# Recognition of an ATPase Subunit by a Nanobody

The target is subunit F of the V/A-type H+-transporting ATPase from Acidaminobacter, possibly one domain of it: MKSFLISDDLDTLMGLRLSGIAGELVEDRDKALALLEKKLADPEIGIVVLSSGILHMIEKEVMAIKLKEKKKMIVEVPAVGGKYDSGYITRYIRDSIGIKL

The starting binder is a nanobody of 123 residues, numbered sequentially rather than by an antibody scheme: QVKLEESGGGSVQAGGSLRLSCAASGHTYSIKSMGWFRQVPGKEREGVARIFTDVDATWYADSVRDRFTISQDNAKNTVYLQMNSLKLEDTAIYYCTLDRKNRRPKATSGEVWGQGTQVTVSS

Folding the sequences together gives this model.
């Protein structure tokens, strides 16, 4: 299963792309919700990763989805501001969800 | 300049279906999203549905979710709104909108607007 990142932070997006994790830069809450719902319906996506900014925009909707969603994971990654390499971001995700990347 | 032309409006009994179309013409490159608003006379416009064309993702207002479906024709710069299980409260003027600037498009905003098409639902 693949992972997909929805991020309002360019540095997080670029860091995960260097680690082979696809993603999209989004700064609008309605677009973030639409994209989240699309990726949760995609059978090839098992993990949707959200930057902290995205999670804050749509937190209520994410909480409601987590109550219903039993097979896919939604995980937060902190904004890193360009201070960390792509290896750190990948290790953070792996350690947070226990999946070998 | 870009123009929007709506079609497909009309009268239908409650429980029926209509399909609205909106064709964009003119300077149509760089469209970021297209969508629909509606307005009942004397009330504020409300967003109905939007498709974010760069990510092929859709947004719906709660009042129409599961009854309306927005879609696009890849080749024609045209979006459709399939409206099923229509209710009396769906009676409104439906406006097509689009955004094409680099600013983030919102489901509840529009850069360019069509003239509107009337949808009337009767009992």
């Amino acid at each position: 299963m693949k992972s997909f990142l929805i991020s309002d932070d360019l540095d997080t997006l670029m860091g995960l792309r260097l680690s082979g994790i696809a993603g999209e830069l989004v700064e609008d809450r309605d677009k973030a919700l639409a994209l989240l719902e699309k990726k949760l319906a995609d059978p090839e996506i098992g993990i949707v990763v959200l930057s902290s900014g995205i999670l804050h925009m749509i937190e209520k909707e994410v909480m409601a989805i987590k109550l219903k969603e039993k097979k896919k994971m939604i995980v937060e990654v902190p904004a890193v501001g360009g201070k960390y390499d792509s290896g750190y971001i990948t290790r953070y995700i792996r350690d947070s969800i226990g999946i070998k990347l | 300049q870009v123009k929007l032309e709506e079609s497909g409006g009309g009268s239908v009994q409650a429980g029926g279906s209509l399909r609205l179309s909106c064709a964009a013409s003119g300077h149509t490159y760089s469209i970021k999203s297209m969508g629909w608003f509606r307005q009942v006379p004397g009330k504020e416009r409300e967003g109905v549905a939007r498709i974010f064309t760069d990510v092929d993702a859709t947004w719906y207002a709660d009042s129409v979710r599961d009854r309306f479906t927005i879609s696009q024709d890849n080749a024609k710069n045209t979006v459709y709104l399939q409206m099923n299980s229509l209710k009396l409260e769906d009676t409104a003027i439906y406006y097509c909108t689009l955004d094409r600037k680099n600013r983030r498009p919102k489901a509840t905003s529009g850069e360019v607007w069509g003239q509107g098409t009337q949808v009337t639902v009767s009992s």

The site comprises a target helix bearing D30, K31, A34, L35, E37 and K38, the preceding loop with E27 and D28, and the strand residue E24. In the binder's CDR2, F52, V55 and A57 lie against the helix, while D54 and D56 form salt bridges with target K31 and K38. Framework R65 pairs with target E37, and CDR3 reaches target E27, D28 and D30.

All structures here are computed, so every effect on binding is a prediction, not a measurement. Each mutant is made from, and compared with, the best design so far, called the parent.

## 1. K101→N

With K101→N, the predicted association with the target improves. Neither side chain at this CDR3 position holds a steady contact, but binder W59 gains a hydrogen bond to target D30, so the benefit may be indirect. The mutant becomes the parent.

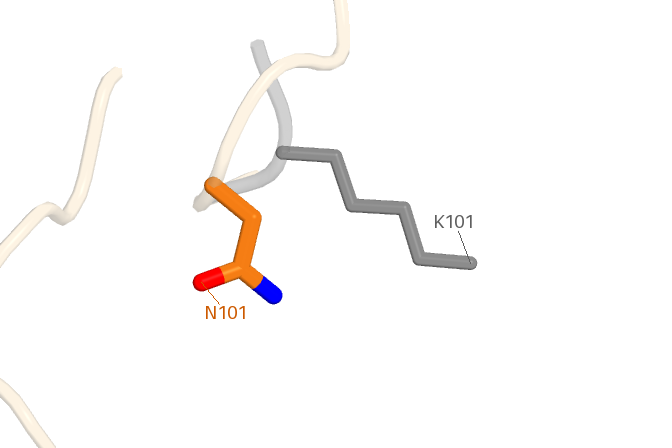
K101→N, with no target residue close enough to draw; close-ups show the old side chain in gray, the new in orange and target residues in blue. These views use one predicted model apiece and draw its polar contacts as dashes; the text counts only contacts that most of the models share.

## 2. N102→P

The N102→P mutant is predicted to outperform the parent. The CDR3 asparagine has no lasting contact, whereas proline grazes target D28. Binder R50 settles against target D30, and W59 loses its hydrogen bond there. Proline restricts the backbone and may steady the loop in a useful shape. It is carried forward.

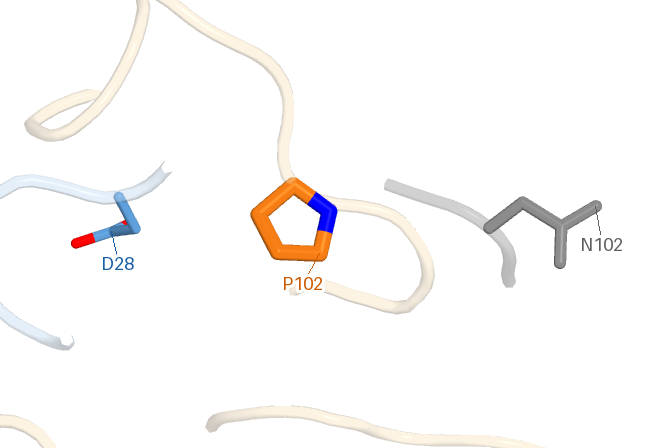
N102→P beside target D28.

## 3. A57→L and R104→H

If A57→L and R104→H are made, binding is expected to be far poorer, and the mutant has no reliable placement on the target. In the parent, A57 of CDR2 fits against target A34 and K38, and R104 of CDR3 brushes E27. Leucine may be too bulky so near the helix, but the two effects cannot be separated. Neither replacement is kept.

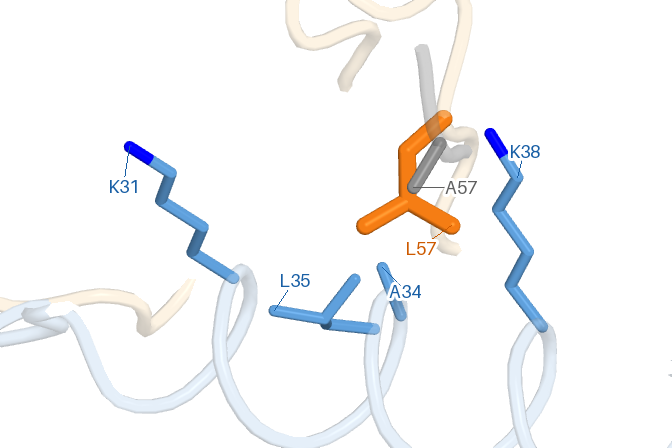
A57→L with target K31, A34, L35 and K38.

## 4. P105→I

With P105→I, the modelled association deteriorates. Isoleucine makes slight contact with target D28, where the CDR3 proline has no steady partner. However, binder R50 loses its salt bridges to D28 and D30, probably a greater cost than the new contact repays. The parent stands.

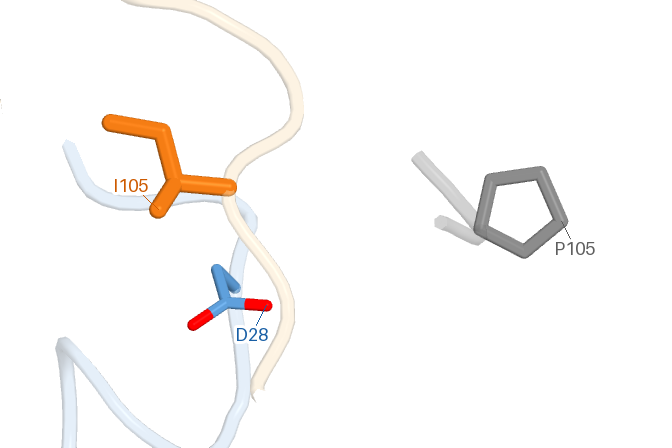
P105→I beside target D28.

## 5. D56→W and W59→Y

The mutant carrying D56→W and W59→Y falls far below the parent in predicted binding, and its position on the target is uncertain. In the parent's CDR2, D56 holds target K38 by a salt bridge and a backbone hydrogen bond, while W59 covers D30 and L33. Tryptophan cannot supply aspartate's charge, and tyrosine offers a smaller ring, so either could be responsible. Both are discarded.

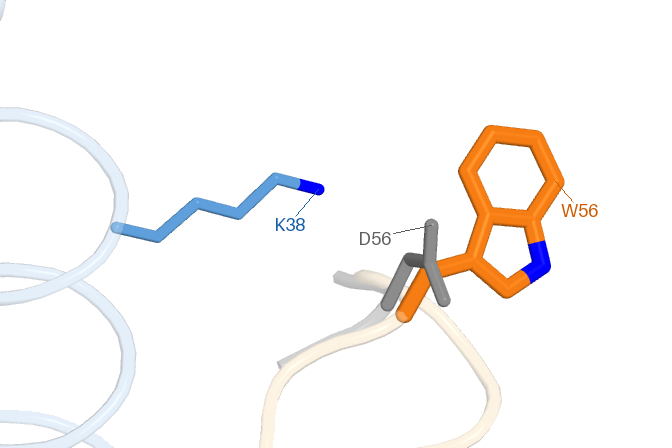
D56→W beside target K38.

## 6. F52→Y

If F52→Y is made, predicted binding is much weaker. Phenylalanine rests on target D30, K31 and A34; tyrosine keeps only K31 and A34. Binder A107 gains contact with D30, but R50 loses its salt bridges to D28 and D30. The added hydroxyl presumably fits poorly here and disturbs the neighboring charge pairs. Phenylalanine stays.

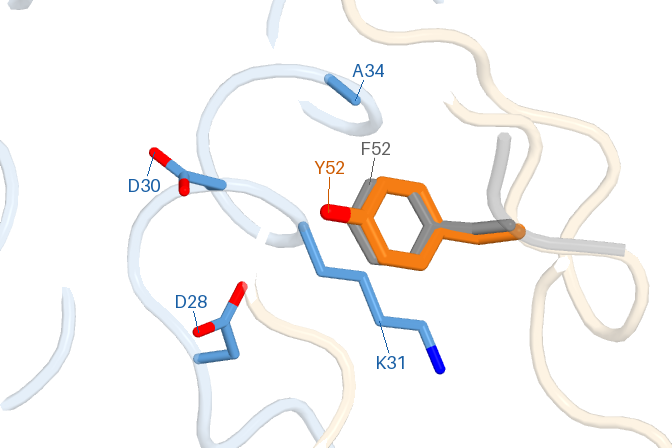
F52→Y with target D28, D30, K31 and A34.

## 7. W59→Y

With W59→Y alone, the computed association deteriorates sharply. Tyrosine meets the same target residues as tryptophan, D30 and L33, so the contacts do not explain the loss. This replacement could have sufficed to impair mutant 5, leaving the effect of D56→W unknown. The parent is unchanged.

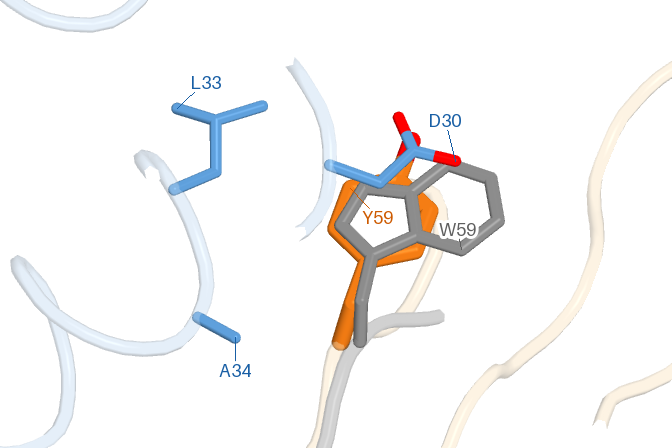
W59→Y with target D30, L33 and A34.

## 8. D54→K

The D54→K mutant is predicted to underperform the parent by a wide margin, and no dependable complex emerges. In CDR2, D54 sits near the like charge of target E24 but forms a salt bridge with K31. Lysine might complement E24, yet it would repel K31, which appears to matter more. Aspartate is retained.

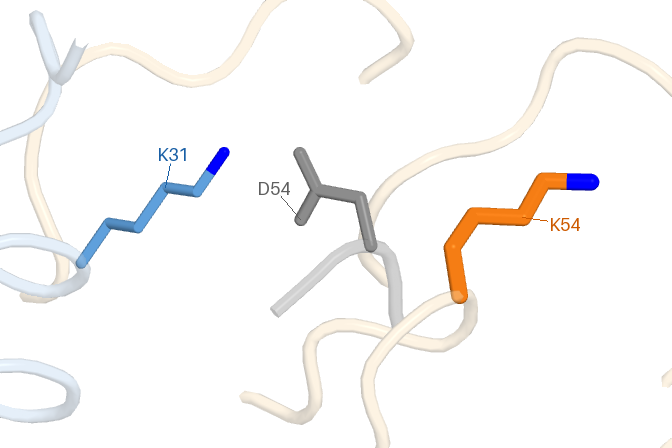
D54→K beside target K31.

## 9. R50→K and D54→S

If R50→K and D54→S are made, binding is expected to be much poorer, with no well-defined docking. The parent's R50, in CDR2, bridges target D28 and D30. Lysine keeps the charge but lacks the broad guanidinium group suited to spanning carboxylates, and serine gives up the charge that pairs with target K31. Neither can be singled out, and both are dropped.

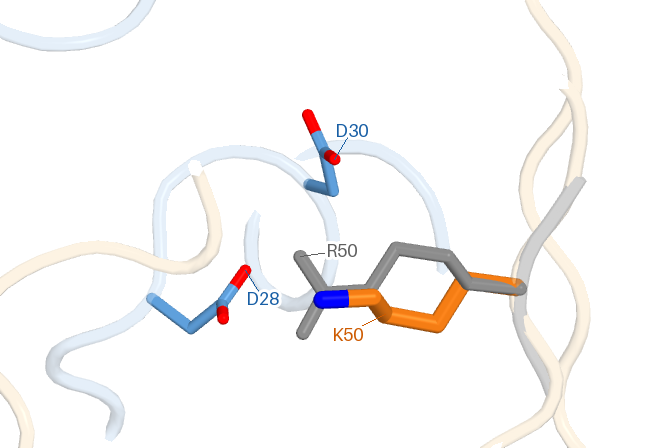
R50→K with target D28 and D30.

## 10. G110→A and E111→D

With G110→A and E111→D, the predicted association improves. Neither CDR3 position contacts the target steadily, before or after, but binder P102 now rests more fully on target D28. One or both replacements may adjust the loop from its base. The pair enters the parent.

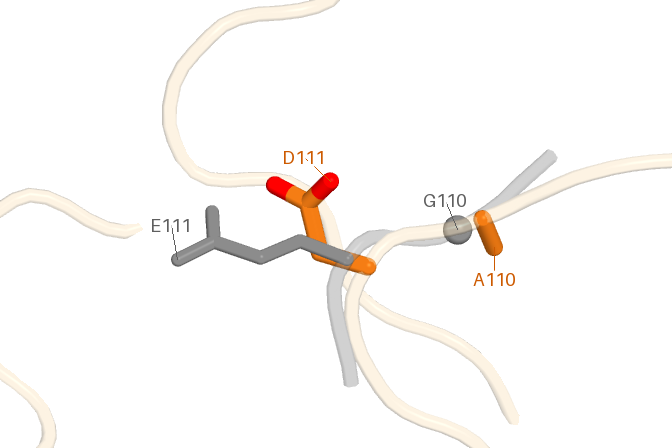
G110→A and E111→D, with no target residue close enough to draw.

## 11. D54→G

The D54→G mutant trails the parent badly in modelled binding and cannot be placed with confidence. Glycine removes any repulsion from target E24, but also the salt bridge to K31, and it loosens the backbone. Even without an opposing charge, then, losing aspartate seems costly. The parent stands.

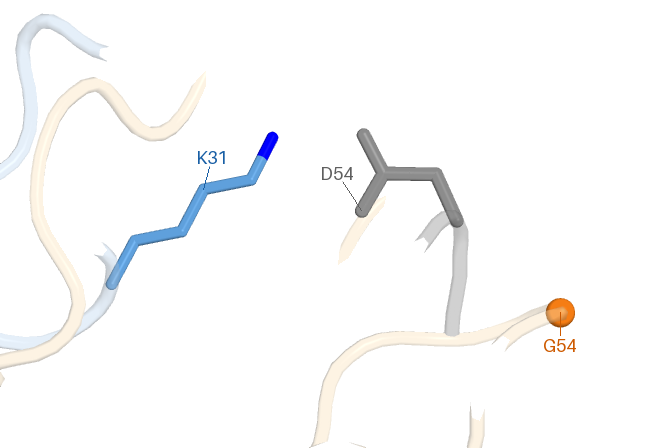
D54→G beside target K31.

## 12. P102→Y

If P102→Y is made, computed binding is far poorer, and the binder's orientation is unresolved. The compact proline lies against target D28. Tyrosine releases the backbone restraint and adds a large ring that may not fit there. Proline stays.

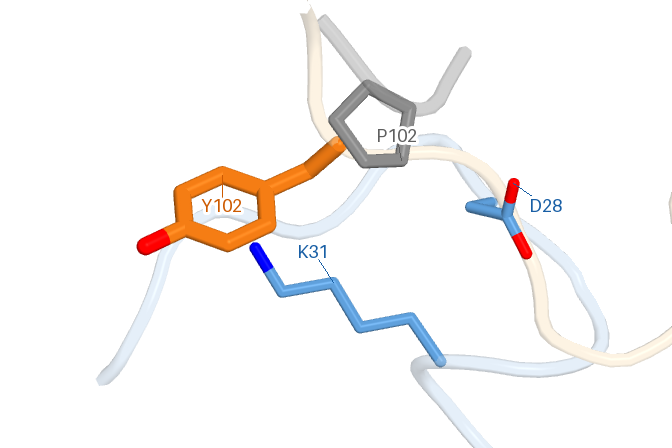
P102→Y with target D28 and K31.

## 13. W59→N

With W59→N, the predicted association weakens. Tryptophan covers target D30 and L33, whereas asparagine only skims D30 and A34. Binder R50 also loses its salt bridge to D28 and its packing against D30. Since tyrosine fares poorly too, the broad indole ring seems to suit this surface particularly well. It is retained.

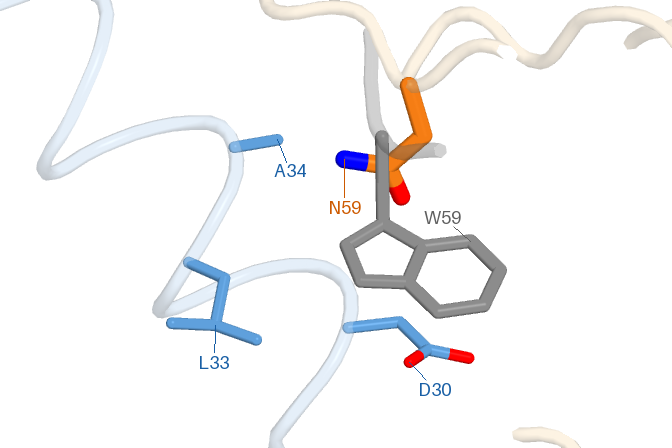
W59→N with target D30, L33 and A34.

## 14. R103→L

The R103→L mutant is predicted to bind far less well than the parent, with no trustworthy arrangement of the complex. The parent's R103, in CDR3, lies along target E27 and forms a salt bridge with it. Leucine has neither the charge nor the reach for this acidic loop, a plausible reason for the loss. Arginine stays.

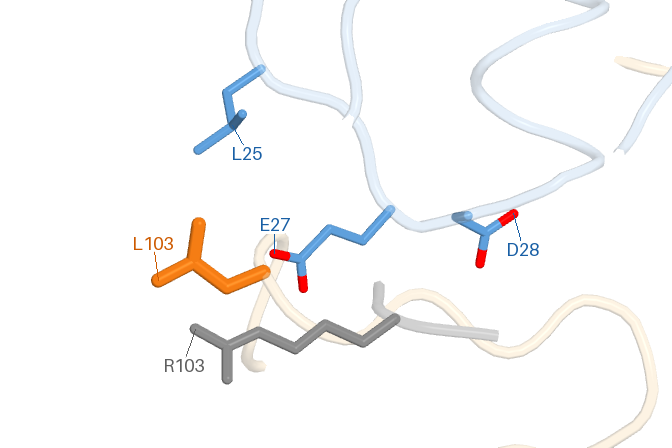
R103→L with target L25, E27 and D28.

## 15. N101→K and P105→I

If N101→K and P105→I are made, binding is predicted to be better. The restored lysine lightly contacts target D28, where asparagine has no steady contact, and isoleucine brushes R29 as proline does. Elsewhere in the binder, F52 reaches D28, K106 lies against R29, and R103 forms a main-chain hydrogen bond with the backbone of R29.

Earlier comparisons favor N101 over lysine and P105 over isoleucine, so the gain apparently depends on the combination, or on the loop replacements acquired since. Both are carried forward.

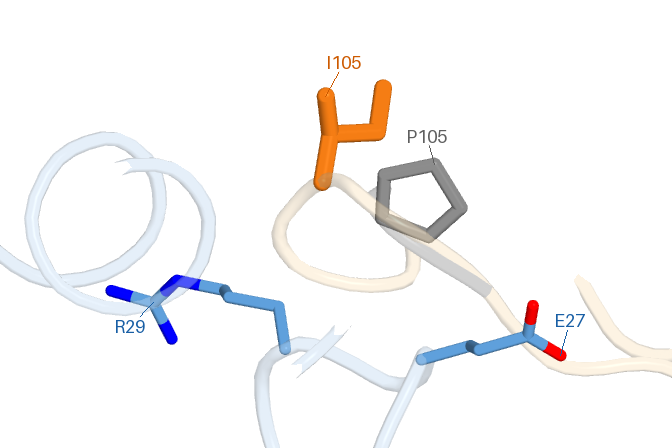
P105→I with target E27 and R29.

## 16. D54→S

With D54→S alone, the modelled association deteriorates greatly, and no convincing binding geometry is found. Serine can form hydrogen bonds but cannot make the salt bridge to target K31. Lysine, glycine and serine all lack the negative charge, which is probably what this position needs. The result also means that mutant 9 reveals little about R50→K. The parent is unchanged.

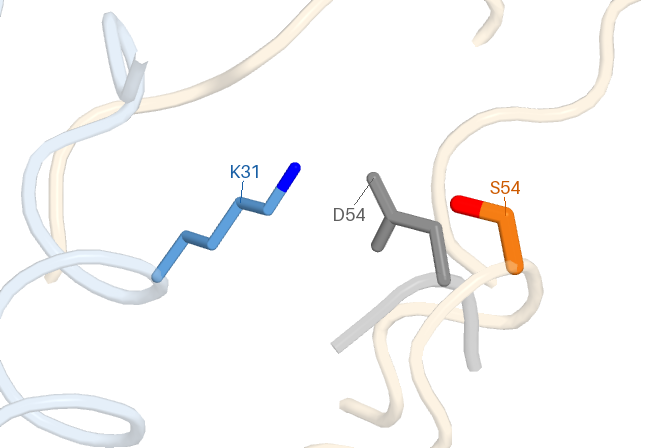
D54→S beside target K31.

## 17. R104→E and I105→R

The mutant carrying R104→E and I105→R roughly parallels the parent in predicted binding. Glutamate gives up the salt bridge between R104 and target D8 but keeps the contact with M57. Arginine at 105 only grazes target R29, as isoleucine does. These CDR3 positions seem tolerant, though the two effects could offset each other. The parent is kept.

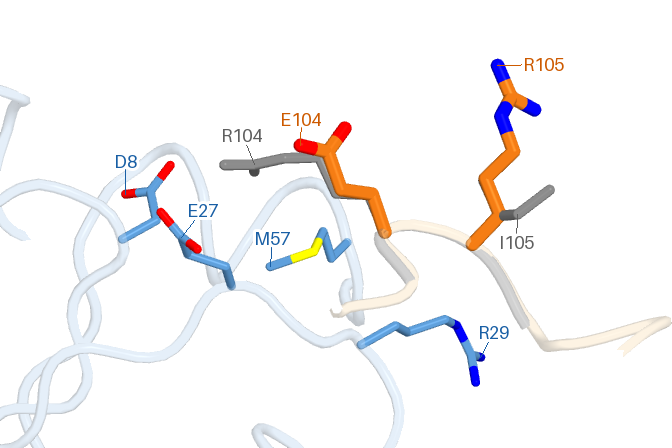
R104→E and I105→R with target D8, E27, R29 and M57.

## 18. P102→N and A107→P

If P102→N and A107→P are made, binding is expected to be far poorer, and the binder has no assured position. In the parent, P102 rests on target E27 and D28, and A107 just reaches D30. Removing one proline and adding another may reshape CDR3, though the share of each is unknown. Neither is adopted.

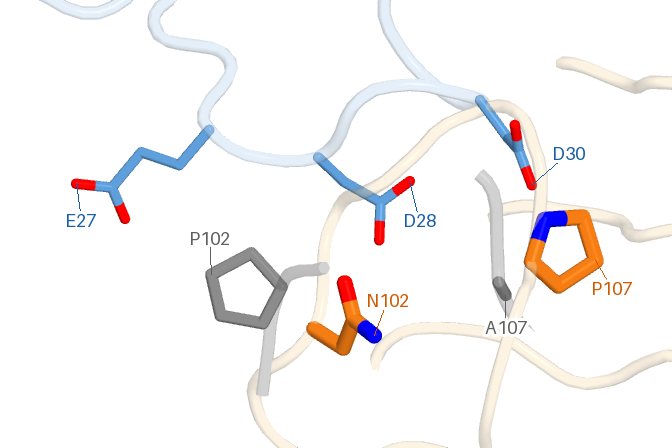
P102→N and A107→P with target E27, D28 and D30.

## The resulting design

The best design is mutant 15: QVKLEESGGGSVQAGGSLRLSCAASGHTYSIKSMGWFRQVPGKEREGVARIFTDVDATWYADSVRDRFTISQDNAKNTVYLQMNSLKLEDTAIYYCTLDRKPRRIKATSADVWGQGTQVTVSS

It differs from the start by N102→P, P105→I, G110→A and E111→D, all in CDR3, with position 101 back at lysine. Its predicted binding is far better than the starting binder's, and its interface is modelled with confidence.

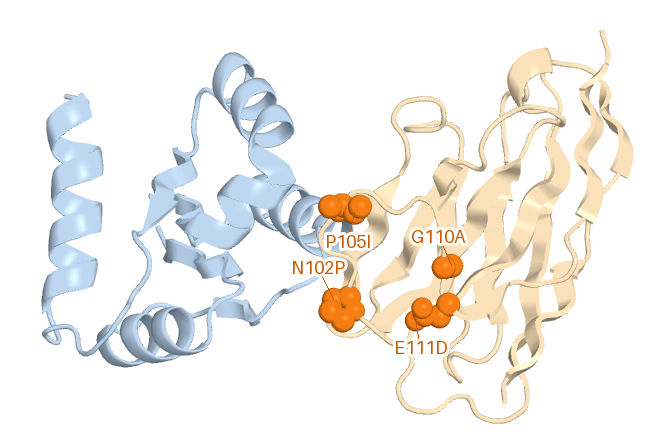
The final complex, with the target in pale blue, the binder in pale orange and the side chains that differ from the start as orange spheres.

## What this target favors

The predictions favor a CDR2 that matches the target's alternating charges. The clearest case is aspartate at binder position 54, facing target K31 despite nearby E24. Binder R50 pairs with D28 and D30, D56 with K38, and framework R65 with E37, although none of these is tested alone. Among the charges, phenylalanine at 52 and tryptophan at 59 cover the helix, supported by the smaller V55 and A57.

In CDR3, the predictions favor proline at 102 against target E27 and D28, and arginine at 103, which ends up hydrogen-bonded to D28 and the backbone of R29. Positions 104 and 105 appear more permissive in the final loop. Residues with little direct contact can also matter, and are best judged in combination.

The predictions argue against removing the negative charge at 54, placing tyrosine at 52, 59 or 102, shrinking 59 to asparagine, or putting leucine at 103. Replacements that dislodge R50 from the target's aspartates also accompany poorer predicted binding.